# Mutating a minibinder against a STAS/SEC14 domain protein

The target is a STAS/SEC14 domain-containing protein from Flammeovirgaceae, possibly one domain of a longer chain.

Target sequence: MLENLNTLKSNPNYKISRERKSNIIIMEFIGDISDEIYKEIWITSANLANEYHANKFILDQTGIGKVNFKSRSWAVLIFFPSLKKRLGTNVAGAVITSKQLIHKSGVQYLMQAFKKFTGYQVNISPSYQEAIEWLGSFD

Starting binder, 91 residues: MFDPEEELEELKVFIENLEEKEKTSSKSEFPDKEDLKYMLIVLEALFEAFKYLDKHAPKKSSEEFQKRKEKYLKRAKEIYKKVKKMLKKLQ

Predicted complex (target, then binder):
Amino acid sequence: MLENLNTLKSNPNYKISRERKSNIIIMEFIGDISDEIYKEIWITSANLANEYHANKFILDQTGIGKVNFKSRSWAVLIFFPSLKKRLGTNVAGAVITSKQLIHKSGVQYLMQAFKKFTGYQVNISPSYQEAIEWLGSFD
Amino acid sequence: MFDPEEELEELKVFIENLEEKEKTSSKSEFPDKEDLKYMLIVLEALFEAFKYLDKHAPKKSSEEFQKRKEKYLKRAKEIYKKVKKMLKKLQ
């Protein structure tokens, strides 16, 4: 895994990398993330996915801190609907998160809404290894 | 961990932003059908989140909390009705 990673963009609050073997865009969220940086992560990752013709994503939230409800609302209501237009329907994402975050009810229902609208395959994975394996089975 | 106050605050934020999005769409000469359909899908997910909140919220905080929750649920239902009406006009 680590030997095939190219860092594409990095700062104290995020790291966007590409796993070259399977062409996966990896989005690492680090610490408390401002509204401006949160938008930057999503917009940049989508642009890089288009540049590299990538349709597989890992969202690493294991180190994530506070994200304002305004930022999450923006993602769900504004940005995520645009993903279907930006990337088409053949997309898969693996989310790596803490067990504490998995149990939030809003996250579960909004993830189902997103999957229903986009047709994207989304899975919660316990590790990078399992995320890459699952994404490797995606066409 | 489940925190009913935090969950209700997030629902409040989503509903306020959906109200703004609906207001913009209703003033538009050519509203985007896909955006309206997505708003309905999101609102349906929020209704499920309100049901979850009802089931798991502590009883003791309940009267003031329940009034706030019902206020936002009612607003979400009004948005849903308005968006469905707009979609019918475009079909």
């Amino acid at each position: 895994m680590l030997e095939n990673l190219n860092t594409l963009k990095s700062n104290p609050n995020y790291k966007i990398s590409r796993e070259r073997k399977s062409n996966i865009i990896i989005m690492e969220f680090i610490g408390d993330i401002s509204d401006e940086i949160y938008k930057e992560i999503w917009i940049t990752s989508a642009n890089l996915a288009n540049e590299y013709h990538a349709n597989k994503f890992i969202l690493d939230q294991t180190g994530i801190g506070k994200v304002n409800f305004k930022s999450r609302s923006w993602a769900v209501l504004i940005f995520f609907p645009s993903l279907k237009k930006r990337l088409g329907t053949n997309v898969a994402g693996a989310v790596i998160t803490s067990k504490q975050l998995i149990h939030k009810s809003g996250v579960q229902y909004l993830m189902q809404a997103f999957k229903k609208f986009t047709g994207y395959q989304v899975n919660i994975s316990p590790s990078y290894q399992e995320a890459i394996e699952w994404l490797g089975s995606f066409d | 961990m489940f925190d009913p106050e935090e969950e209700l605050e997030e629902l409040k934020v989503f509903i306020e932003n959906l109200e703004e999005k609906e207001k913009t769409s209703s003033k538009s000469e050519f509203p985007d059908k896909e955006d309206l359909k997505y708003m309905l899908i999101v609102l349906e997910a929020l209704f499920e989140a309100f049901k979850y909140l009802d089931k798991h919220a502590p009883k003791k905080s309940s009267e003031e909390f329940q009034k706030r929750k019902e206020k936002y649920l009612k607003r979400a239902k009004e948005i849903y009705k308005k968006v469905k009406k707009m979609l019918k006009k475009l079909q």

The site is mostly helical, spanning target residues F69 to K85 and K104 to F117, and mixes hydrophobic side chains with basic ones. Two binder helices lie against it. All structures and binding outcomes here are computed, not measured. Each step mutates the parent, the best binder so far, and is compared with it.

## Step 1: Y38→L

True or false: does Y38→L strengthen binding?

Prediction: False; binding gets weaker. Y38, on the binder's second helix, hydrogen-bonds to the backbone of target V76 and rests against V76, P81 and F117. Leucine keeps the last two and reaches L77, but cannot form that bond, which may explain the loss. The parent stays.

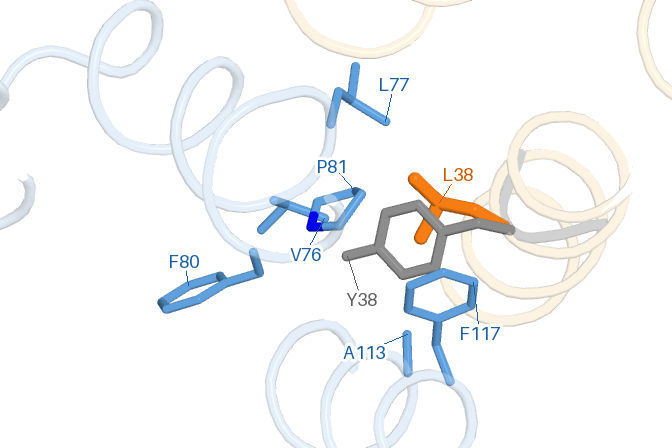
Y38→L near target V76, P81 and F117, with the old side chain gray, the new one orange and target residues blue. Each close-up shows one of several predicted models, with close polar atoms joined by dashes; the text counts only contacts that most of the models share.

## Step 2: Y38→F/I41→A

Is Y38→F/I41→A worth pursuing for binding?

Prediction: No, it binds far worse. Phenylalanine keeps the ring contacts but lacks the hydroxyl that bonds to target V76. One turn along, I41 covers target A113 and F117, whereas alanine only grazes A113. Either loss could matter, and both mutations are dropped.

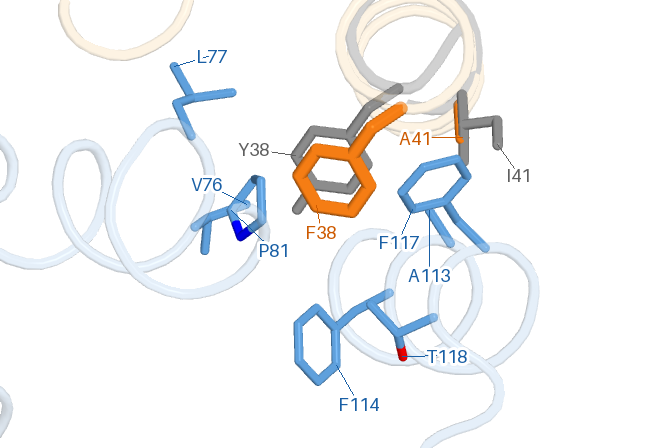
Y38→F/I41→A with target V76, P81, A113 and F117.

## Step 3: E34→S/V42→F

What does E34→S/V42→F mean for binding?

Prediction: Reduced binding. Serine gives up the second helix's salt bridge to target K84. Phenylalanine extends position 42 from target L77 to V76 and L110, but binder I41 loses target F117. The larger ring may crowd the interface, though its effect is not isolated. Neither is kept.

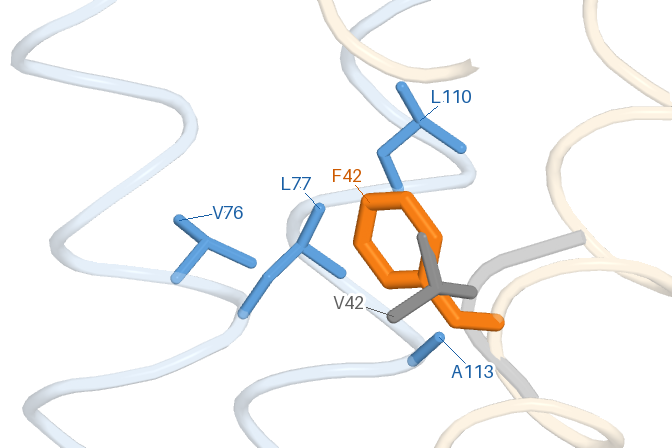
V42→F among target V76, L77, L110 and A113.

## Step 4: Y38→F/E48→K

Is Y38→F/E48→K bad news for binding?

Prediction: Yes, binding weakens. The hydrogen bond to target V76 disappears again. Lysine lies against target Y109 as glutamate did, while binder Y52 loses its hold on that ring. The missing hydroxyl is a plausible cause, and the parent is retained.

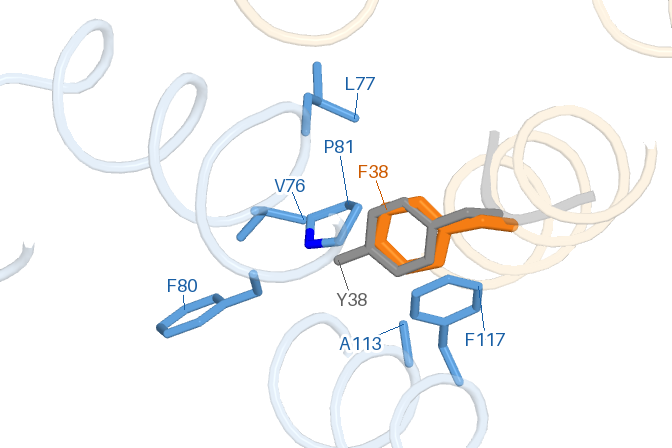
Y38→F beside target V76, P81 and F117.

## Step 5: M1→S/E48→K

If the binder carried M1→S/E48→K, would binding get stronger?

Prediction: Yes, it would. The binder's first residue merely brushes the target, at Q100 before and K104 after. Position 48 still meets target Y109, and binder A49 gains contact with target G106. These small shifts do not explain the gain or show which mutation supplies it. Both enter the parent.

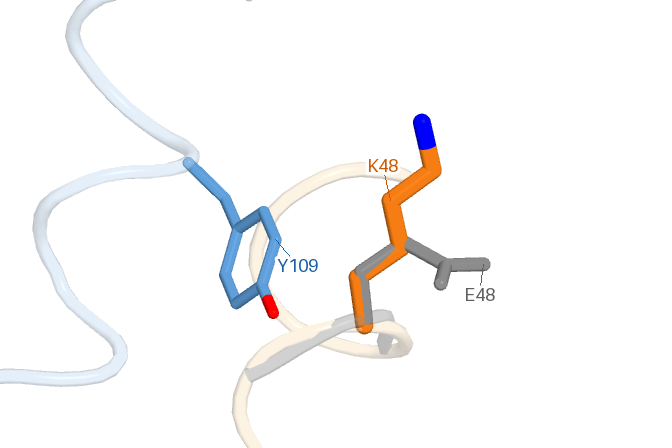
E48→K against target Y109.

## Step 6: F14→Y

Would F14→Y tighten or loosen the grip?

Prediction: Neither, likely. F14, on the first helix, nestles among target S73, V76, L77 and L110. Tyrosine keeps all four and adds R72, but its hydroxyl makes no hydrogen bond to the target. Either ring seems to fit, and the parent keeps phenylalanine.

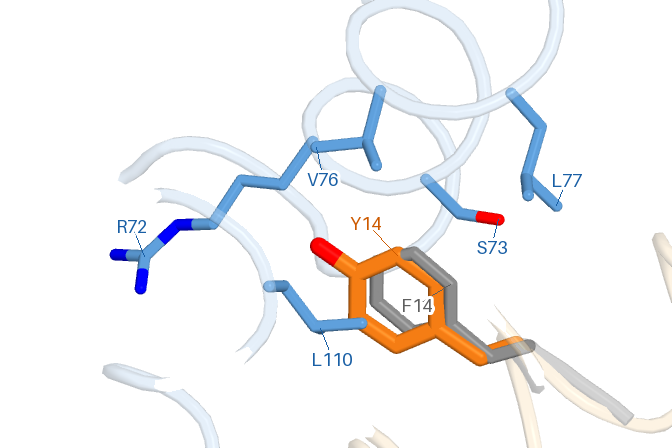
F14→Y among target R72, S73, V76, L77 and L110.

## Step 7: N17→V

True or false: does N17→V improve binding?

Prediction: True, binding improves. This first-helix position trades a hydrogen bond to target S73 for nonpolar contact with L77. Binder K21 also settles against target L77 and I78, although some contacts with G106 and L110 fade. Covering the leucine is probably worth more than the polar bond. V17 is carried forward.

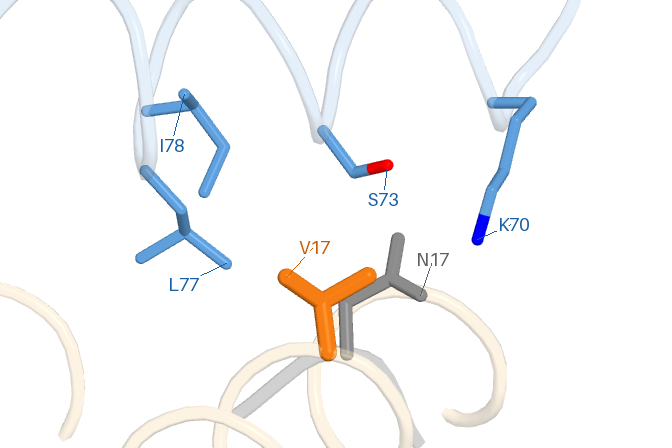
N17→V near target S73, L77 and I78.

## Step 8: Y38→F

Does Y38→F alone merit pursuing?

Prediction: No, it binds much worse. The ring still meets target V76, P81 and F117, and adds L77. Only the hydroxyl has been removed, which strongly suggests that its bond to the V76 backbone anchors this helix. Tyrosine stays.

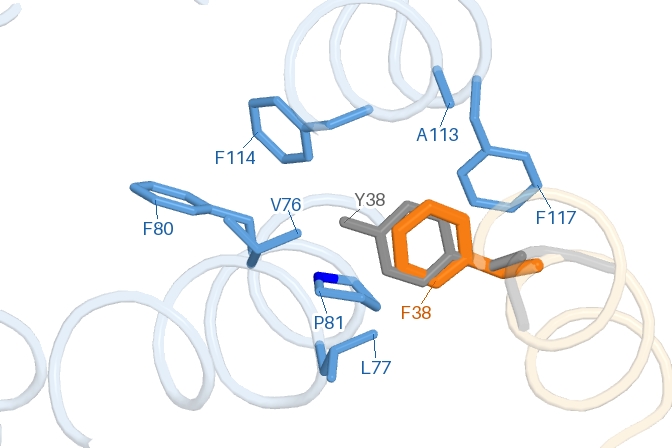
Y38→F with target V76, L77, P81 and F117.

## Step 9: F14→Y/A49→D

In short, how does F14→Y/A49→D affect binding?

Prediction: Enhanced binding. Y14 again adds contact with target R72. On the second helix, A49 scarcely reaches the target, but aspartate hydrogen-bonds to S105 and the G106 backbone and leans on Y109. Binder E7 also gains a bond to G106. Carboxylates suit the free backbone amides at the start of a helix. Since F14→Y alone was neutral in an earlier parent, D49 is the likelier contributor. Both are adopted.

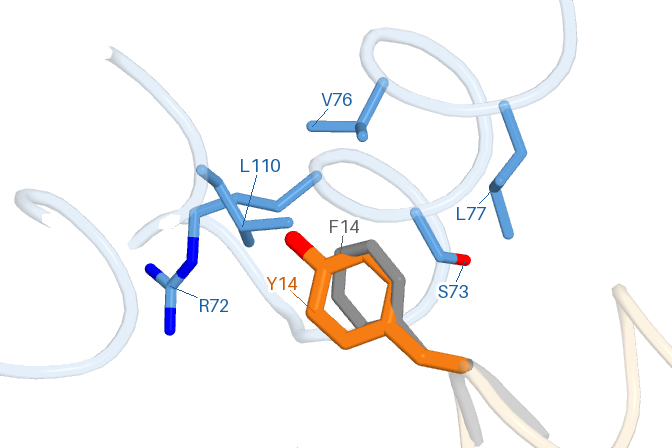
F14→Y beside target R72, S73, V76, L77 and L110.

## Step 10: E7→D

May I ask whether E7→D is bad news for binding?

Prediction: It is neither good nor bad. From the first helix, E7 hydrogen-bonds to target S105 and the G106 backbone. The shorter aspartate hardly reaches either. Those bonds appear dispensable, perhaps because binder D49 serves the same spot. E7 remains.

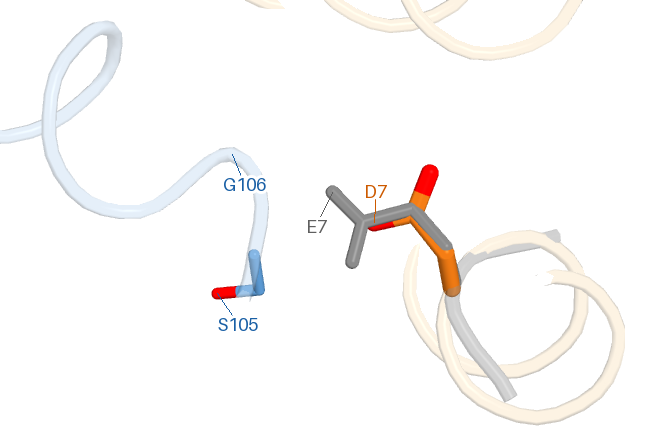
E7→D near target S105 and G106.

## Step 11: Y52→V

Would a binder carrying Y52→V hold on more strongly?

Prediction: No, binding would stay about the same. Late in the second helix, Y52 touches target S105, and valine touches both S105 and Y109. Binder E6 and E7 lose polar links to the target at no evident cost. A large ring seems unnecessary here, but the parent is unchanged.

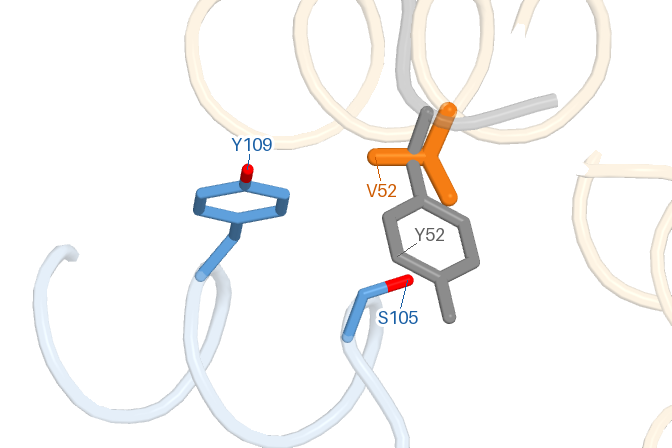
Y52→V with target S105 and Y109.

## Step 12: E7→N/Y38→N

Does E7→N/Y38→N tighten the grip or loosen it?

Prediction: It loosens it greatly. N7 keeps the bond to target G106 but not S105. N38 retains only target F117, losing P81 and the bond to V76. Salt bridges to target K84 and K104 also go, as does binder D49's bond to S105. Earlier steps point to position 38, where asparagine is probably too short to replace tyrosine. Both are discarded.

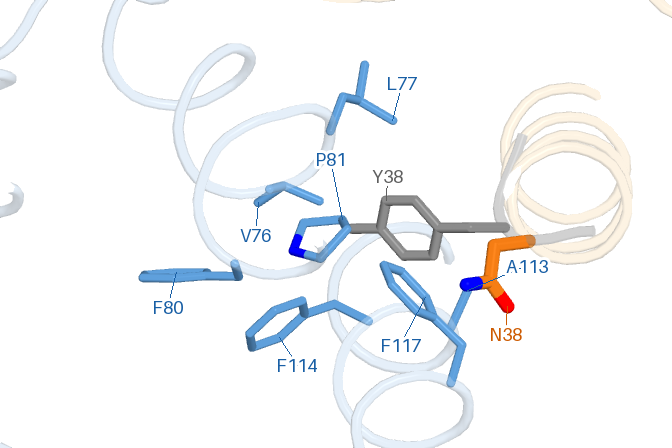
Y38→N near target V76, P81 and F117.

## Step 13: E34→D

True or false: is binding stronger with E34→D?

Prediction: False; it is essentially unchanged. Aspartate keeps the charge but loses the salt bridge to target K84, touching F117 instead. That bridge therefore seems to contribute little. The parent keeps E34.

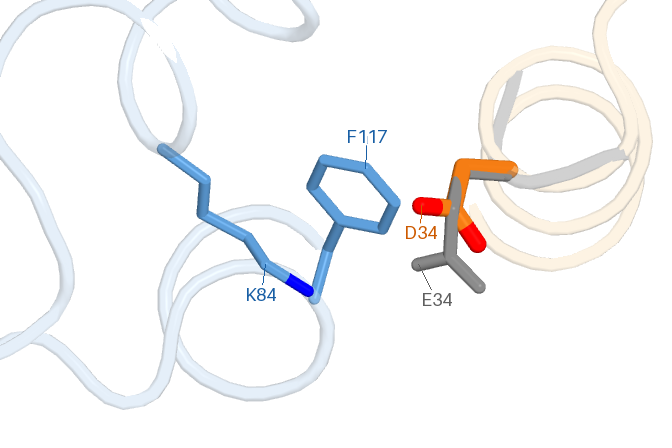
E34→D with target K84 and F117.

## Step 14: L18→N/K21→E

Is L18→N/K21→E a variant to pursue?

Prediction: No, it binds worse. On the first helix, L18 presses against target L77, and K21 hydrogen-bonds to that residue's backbone. Asparagine makes only glancing contact, and glutamate cannot donate the bond, just skimming target I78. Salt bridges to target R72 and K104 vanish too. A poorer hold on L77 is a likely cause, and neither mutation is kept.

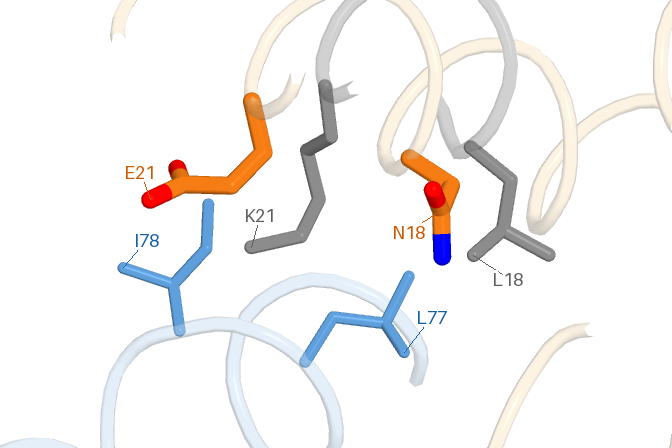
L18→N/K21→E beside target L77 and I78.

## Step 15: E6→L/D35→M

What is the binding consequence of E6→L/D35→M?

Prediction: Weaker binding. Early in the first helix, leucine keeps contact with target F69 but forfeits the salt bridge to K104. On the second, methionine rests on target P81, which aspartate hardly touched. Binder D49 loses its bond to target S105. The added nonpolar contact apparently fails to repay these losses, so the parent stands.

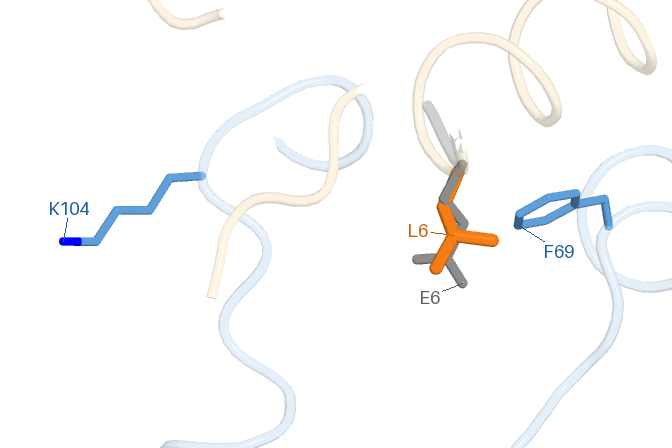
E6→L with target F69 and K104.

## Step 16: E10→L/L18→Q

Should E10→L/L18→Q count as bad news for binding?

Prediction: Yes, very bad, though the variant cannot be placed reliably on the target, so its contacts are unknown. In the parent, E10 lies against target F69 and pairs with R72, while L18 covers L77. Removing that charge and making position 18 polar could undermine the first helix's hold in two places. Neither is adopted.

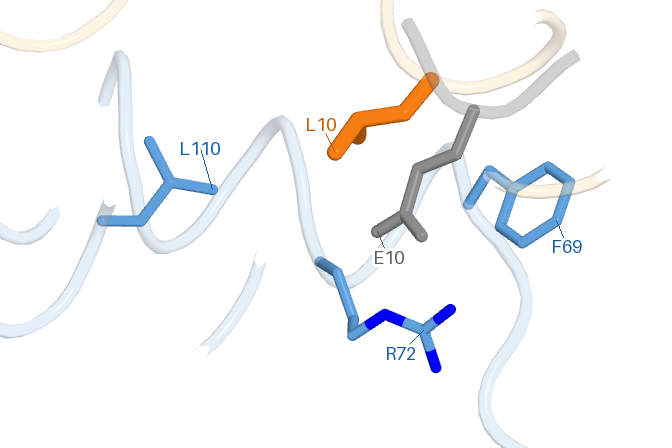
E10→L near target F69, R72 and L110, with the variant laid onto the parent's pose.

## The best design

The step 9 design, carrying M1→S/F14→Y/N17→V/E48→K/A49→D, is predicted to bind far better than the start, with a confidently modelled interface.

Final sequence: SFDPEEELEELKVYIEVLEEKEKTSSKSEFPDKEDLKYMLIVLEALFKDFKYLDKHAPKKSSEEFQKRKEKYLKRAKEIYKKVKKMLKKLQ

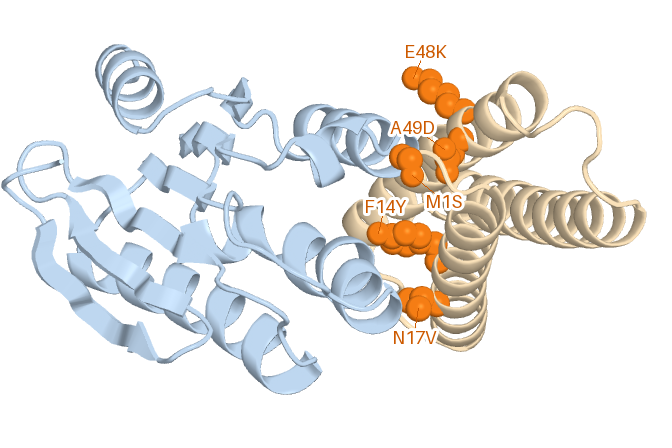
The final complex, with the target pale blue, the binder pale orange and side chains that differ from the start as orange spheres.

## What this target wants from a binder

The predictions most clearly favor tyrosine at binder position 38, with its ring against target P81 and F117 and its hydroxyl bonded to the V76 backbone. They also favor nonpolar cover for target V76, L77, L110 and A113: either aromatic ring at binder position 14, valine at 17, and the existing L18, I41 and V42.

Around that patch, the favored binder has D49 bonding to target S105 and G106, K21 bonding to the L77 backbone, and E6 and E10 pairing with K104 and R72. These were changed only alongside other mutations, so their individual worth is less certain. Binder positions 7, 34 and 52 tolerate the smaller residues tried singly.

Above all, the predictions argue against replacing Y38, even with phenylalanine. More tentatively, they disfavor polar residues at 18, alanine at 41, a bulky ring at 42, and leucine in place of the acids at 6 and 10.